# Substitutions in a minibinder against a DUF4783 domain-containing protein

The target is a DUF4783 domain-containing protein from the Bacteroidota/Chlorobiota group.

Target sequence: MKTIHKSIILFGLLSLLAGAQISNFSSGGRKQAKNPDPITAFKEIESGIKHADPAGFSKYLSENSYLSLPNGVTGYFSSNQSFYILKDFFKTFIPVTFSFTIPAGSKETVATGALVFESKGKRENATVYIALTYEGTTWRITQFMVN

Starting binder sequence: MLEEYRAQIEALKELRELFPDEPNVYQHISHLIARAEELLAQLEAMEAAGDDDEERYDRIEEELEQRIGNAFGGVAFNLQARAKRQ

All structures and outcomes described here are computed from a structural model, and none has been measured.

1. What happens when the starting design takes A11I and E14Y in helix 1, along with N70I in helix 3? Prediction: computed binding goes down. In the starting design, our first reference, binder Ala11 and Glu14 only graze target Ile9 and His5. Binder Asn70 rests on target Ala131 and hydrogen bonds to Thr133, Thr142 and, through its backbone, Gln143. The variant cannot be placed reliably on the target, so its contacts are unknown. A branched isoleucine may fit poorly so close to the target's strands, but any of the substitutions could be responsible. None is kept.

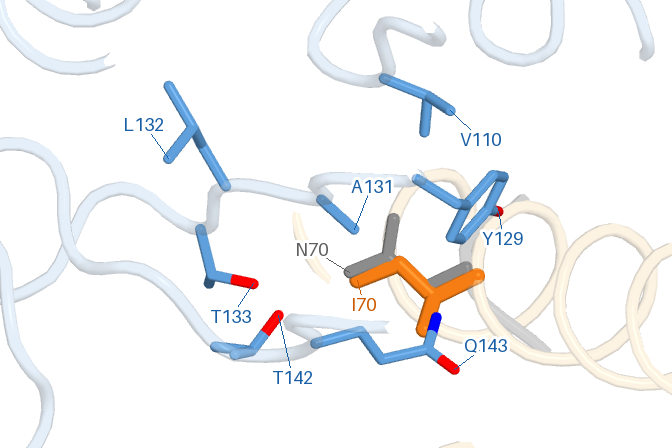
N70I is shown with the old side chain in gray, the new one in orange, and target residues including Ala131, Thr133, Thr142 and Gln143 in blue. Dashes in these pictures mark polar contacts in a single prediction; the text goes by what most predictions agree on, which may be fewer bonds.

2. What does E55L, in helix 3, do to the complex? Prediction: computed binding stays about the same. Neither the binder's glutamate nor the leucine replacing it keeps in contact with the target, which probably explains why trading a charge for a hydrophobic group matters so little. The starting design remains the reference.

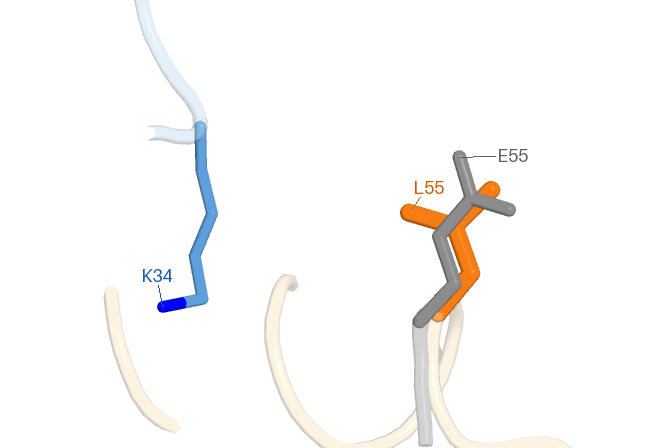
E55L is shown with target Lys34.

3. How does H31N, in helix 2, fare? Prediction: the predicted effect is neutral. Binder His31 lies against target Tyr76, and Asn31 keeps that contact while adding a hydrogen bond to the same tyrosine. The new bond may only make up for the loss of the histidine ring, since polar groups must give up water to pair with each other. The reference keeps His31.

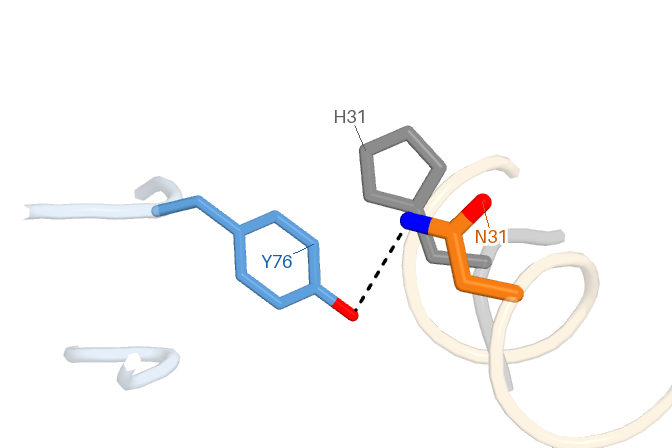
H31N is shown with target Tyr76.

4. What follows from Q80G, in helix 3? Prediction: predicted binding is essentially unchanged. Binder Gln80 only brushes target Leu17 and Asn147. Glycine gives up these contacts and the binder shifts on the target, so the glutamine appears to contribute little in this design. The substitution is not carried forward.

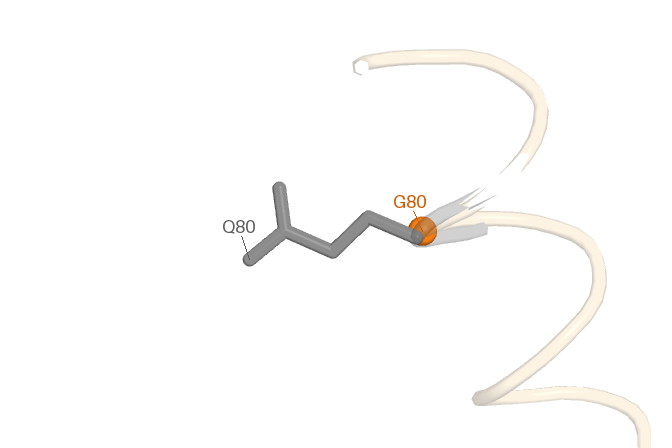
Q80G is shown with the old binder laid onto the new pose and no target residue near enough to draw.

5. How does the complex respond to V75T, in helix 3? Prediction: predicted affinity rises. Binder Val75 sits against target Leu13, whereas Thr75, similar in shape but carrying a hydroxyl, has no lasting target contact. Elsewhere, binder Asn70 gains a hydrogen bond to target Thr109, contact with Val110 and a backbone hydrogen bond to Tyr129. The benefit may therefore be indirect, with helix 3 settling better against the target's strands. This variant becomes the reference.

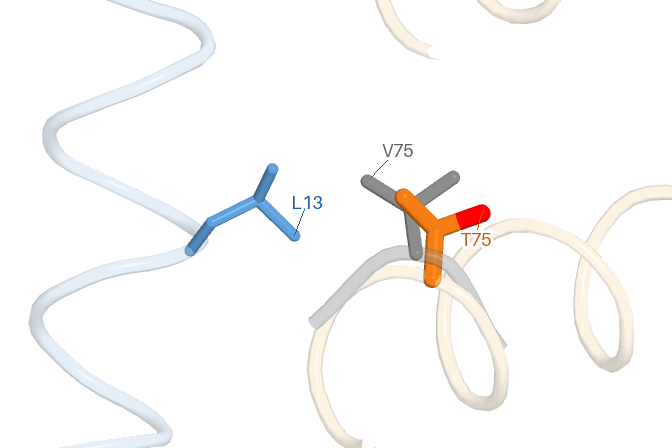
V75T is shown with target Leu13.

6. What if L18R in helix 1 is combined with A71P and Q80I in helix 3? Prediction: the combination is predicted to destabilize the complex greatly. In the reference, binder Leu18 and Ala71 lightly touch target Leu10 and Gln143 respectively, and binder Gln80 now leans on target Leu17. The variant yields no dependable bound arrangement. Proline is a plausible cause, because it lacks the backbone NH that a helix needs, but its effect cannot be separated from the others. All three are dropped.

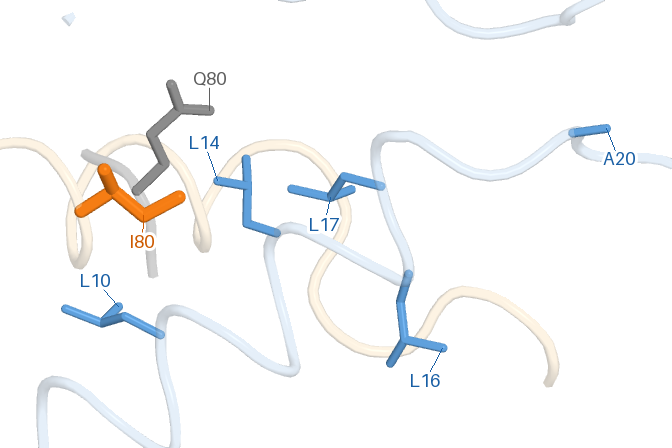
Q80I is shown with target Leu10, Leu14, Leu16, Leu17 and Ala20.

7. What is the effect of E61D, in helix 3? Prediction: predicted affinity holds about level. Binder Glu61 forms a salt bridge with target Lys31, which the shorter aspartate does not maintain. Binder Leu79 also loses contact with target Leu13. Neither interaction seems essential, and salt bridges open to water often contribute little. Glu61 stays.

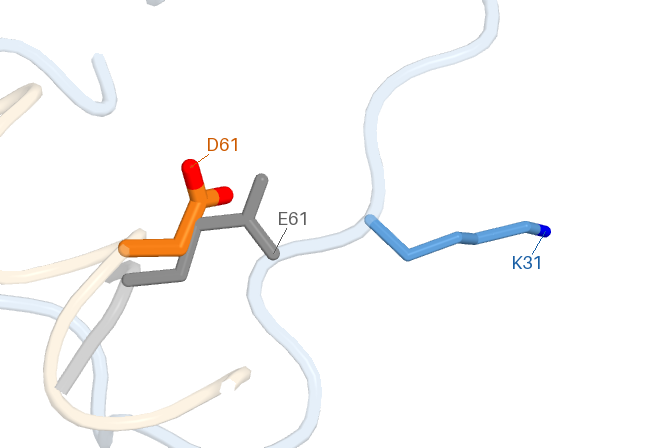
E61D is shown with target Lys31.

8. What comes of A11E, in helix 1? Prediction: computed binding hardly moves. Neither Ala11 nor Glu11 of the binder has a persistent partner on the target. The binder changes position and its Phe72 leaves target Phe25, apparently at little net cost. The reference is retained.

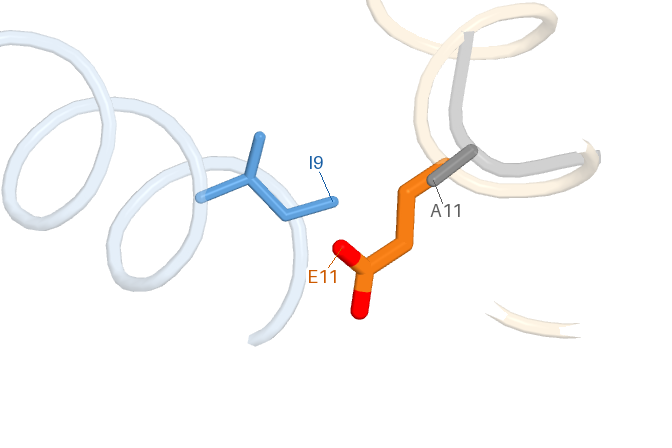
A11E is shown with target Ile9.

9. How do H31M in helix 2 and D58E and K84W in helix 3 act together? Prediction: predicted binding is sharply reduced. Binder Met31 still lies against target Tyr76 but lacks the hydrogen bond that His31 makes to target Asn64 in the reference. At binder position 58, the longer acid moves its salt bridge from target Lys31 to Lys34. Binder Lys84 donates a hydrogen bond to the backbone of target Asn147, while Trp84 finds no stable contact. Binder Asn70 also loses touch with target Val110. The lost hydrogen bonds may explain the decline, though no substitution is isolated, and the variant is set aside.

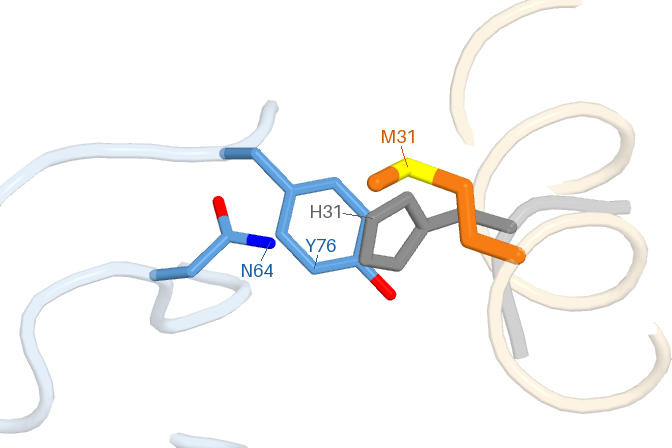
H31M is shown with target Asn64 and Tyr76.

10. Where does N24D, in helix 2, lead? Prediction: the substitution is predicted to stabilize the complex. Binder Asn24 and Asp24 both rest on target Thr74, so the contacts do not explain the gain. Aspartate is often favorable near the beginning of a helix, which is one possible reason. This variant, carrying V75T and N24D, becomes the reference.

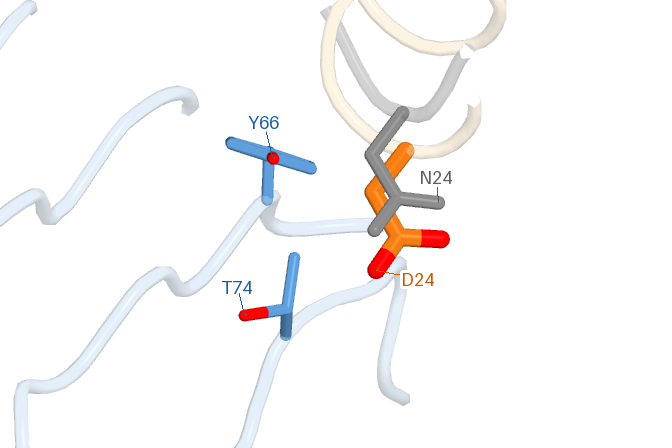
N24D is shown with target Tyr66 and Thr74.

11. What does G74A, in helix 3, bring about? Prediction: predicted affinity falls steeply. Binder Gly74 makes a backbone hydrogen bond to target Tyr129, whereas Ala74 only skims Tyr129, Gln143 and Met145. Binder Asn70 gains contact with target Gln143, but binder His31, Glu63 and Gln66 lose their respective interactions with target Asn64, Thr133 and the Tyr134 backbone. The helix probably lies so close to the strands here that even a methyl group disturbs its seating. Gly74 stays.

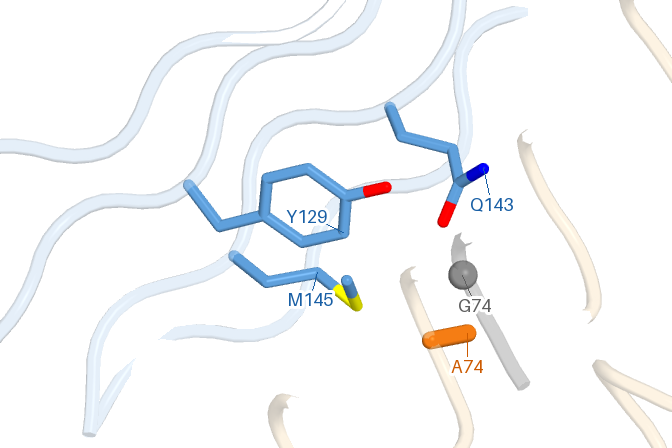
G74A is shown with target Tyr129, Gln143 and Met145.

12. How does L15D, in helix 1, turn out? Prediction: the predicted effect is strongly negative. Binder Leu15 nestles against target Ile9 and Leu13. Asp15 holds neither contact, and the binder moves. A short, charged side chain is likely a poor match for these hydrophobic residues, which offer nothing to replace the water around a carboxylate. The reference keeps Leu15.

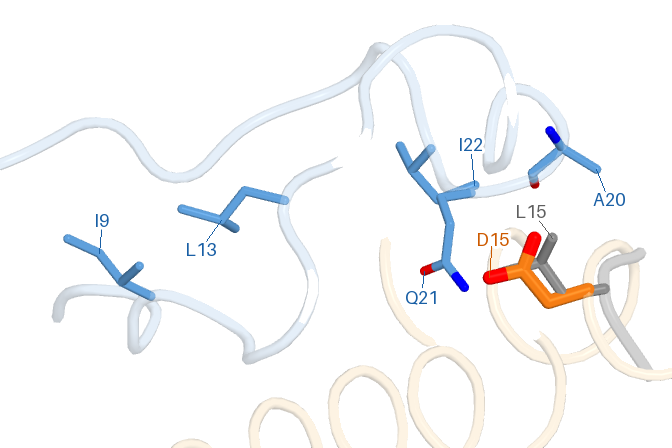
L15D is shown with target Ile9, Leu13, Ala20, Gln21 and Ile22.

13. What happens with V25K, in helix 2? Prediction: computed binding goes down. Binder position 25 has no sustained target contact as either valine or lysine, so the contacts leave this result unexplained. A long, charged side chain might disturb the binder's own packing. The substitution is dropped.

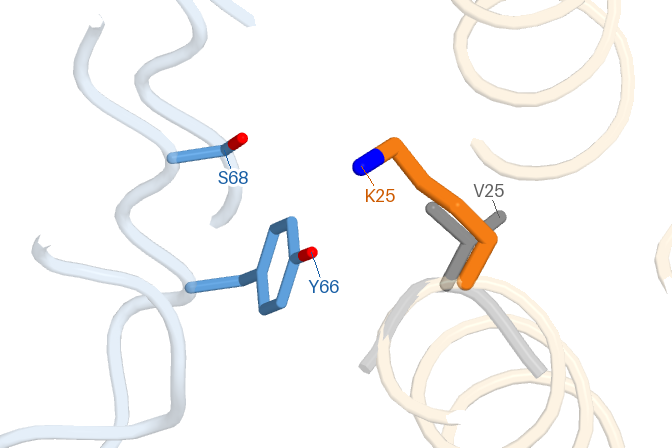
V25K is shown with target Tyr66 and Ser68.

14. What results from P20A in a loop, together with G74A and N78M in helix 3? Prediction: predicted binding is reduced. Binder position 20 has no regular target contact before or after. Binder Met78 lies against target Tyr66 and Met145, where Asn78 only grazes Met145, and this time binder Ala74 keeps the backbone hydrogen bond to target Tyr129. The binder shifts, adding packing of its His28 against target Tyr76 and its Leu32 against target Gln143. Yet binder His31, Glu63 and Gln66 lose the same interactions as with G74A alone. This suggests that alanine again disturbs the wider fit, even with its own hydrogen bond intact. The reference stands.

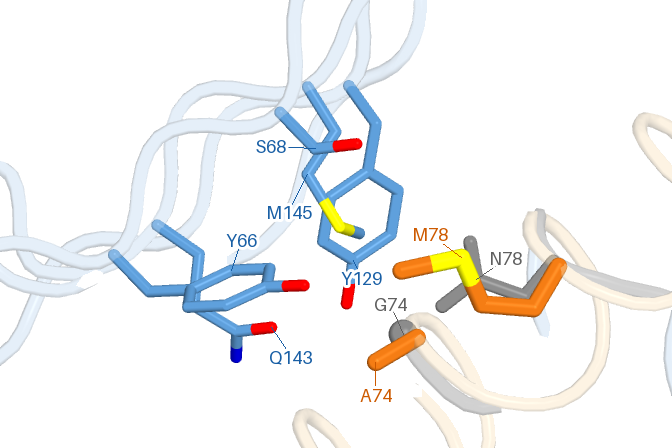
G74A and N78M are shown with target Tyr66, Ser68, Tyr129, Gln143 and Met145.

15. How does the complex take H28V, in helix 2? Prediction: computed binding goes down by a large margin. Binder His28 sits against target Tyr66 and Gln143 and hydrogen bonds to Tyr76 and Gln143. With valine, the model finds no convincing placement for the binder. Histidine offers both a flat ring and polar nitrogens, and this aromatic, polar patch probably favors that combination over a small aliphatic group. His28 stays.

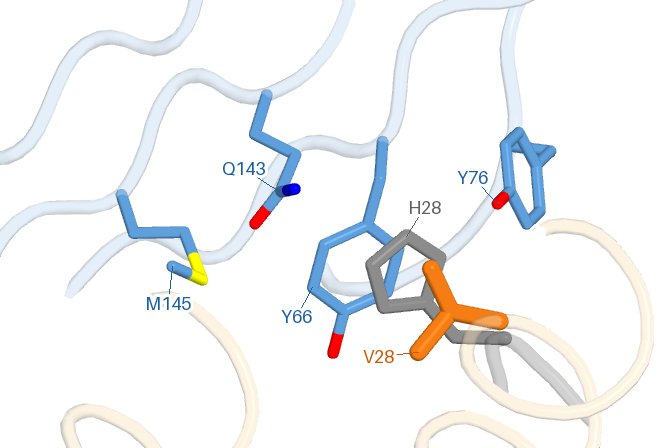
H28V is shown with target Tyr66, Tyr76, Gln143 and Met145.

16. What happens when A11E in helix 1 joins G69E and N70G in helix 3? Prediction: predicted binding is greatly improved. The binder repositions, and its Glu11 just reaches target Leu17, where Ala11 has no steady partner. Binder Gly69 only brushes target Phe25, while Glu69 hydrogen bonds to target Thr109 and lies against Val110, despite the like charge of nearby Glu108. Binder Gly70 gives up the asparagine's hydrogen bonds to target Thr109, Thr133 and the Leu132 backbone, along with its packing against Val110 and Ala131. It keeps the backbone hydrogen bonds to target Tyr129 and Gln143. Glycine may let the helix sit more snugly while Glu69 takes over some of the asparagine's partners. A11E alone is neutral in an earlier reference, which points toward the helix 3 pair, but no single substitution can be credited. This variant becomes the reference.

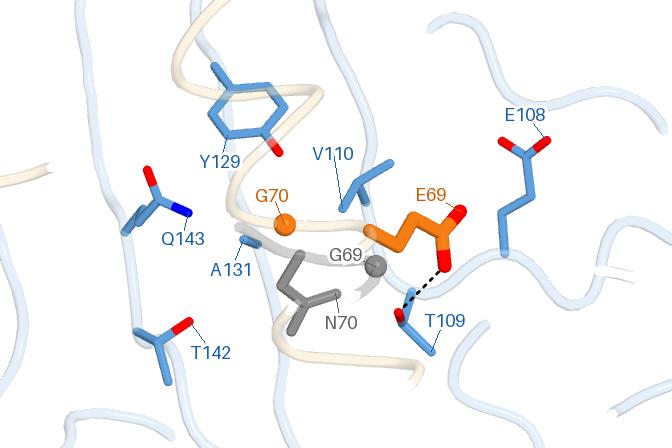
N70G and G69E are shown with target residues including Glu108, Thr109, Val110, Tyr129 and Gln143.

The best design overall is variant 16, which carries A11E, N24D, G69E, N70G and V75T. Its predicted binding is far better than that of the starting design, and its interface is modelled with confidence.

Final binder sequence: MLEEYRAQIEELKELRELFPDEPDVYQHISHLIARAEELLAQLEAMEAAGDDDEERYDRIEEELEQRIEGAFGGTAFNLQARAKRQ

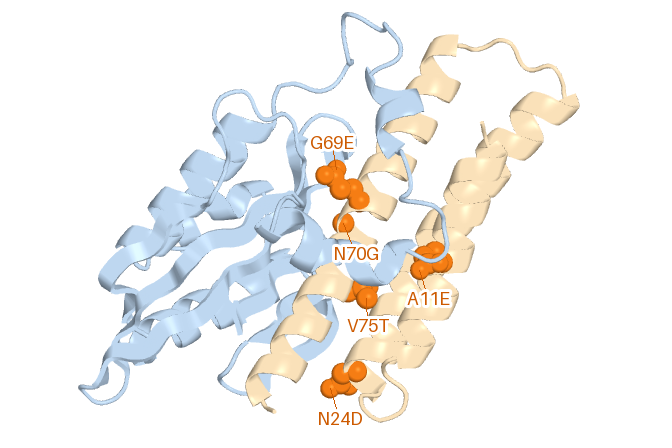
The whole final complex is shown with the target in pale blue, the binder in pale orange, and the side chains that differ from the start as orange spheres.

Against this target, the predictions favor a binder helix lying close along the strands that carry target Tyr129 and Gln143. In the best design, binder Gly70 and Gly74 meet this surface through backbone hydrogen bonds, while Glu69 reaches target Thr109 and Val110. Further along, binder Phe77 spreads its ring over target Thr127, Tyr129 and Met145 through Asn147, although no variant tests it. Binder Lys84 supplies a hydrogen bond to the backbone of target Asn147.

On the binder's other helices, the predictions favor histidine at 28 for target Tyr66, Tyr76 and Gln143, a hydrophobic leucine at 15 for target Leu13, and a hydrogen-bonding histidine or asparagine at 31. They also prefer aspartate at binder position 24 and, back on helix 3, threonine at 75, probably for indirect reasons. They disfavor even a methyl group at binder position 74, an acid at 15, lysine at 25 and valine at 28. Ile70, Pro71 and Trp84 in the binder also call for caution, though each appears only in a combination that lowers predicted binding.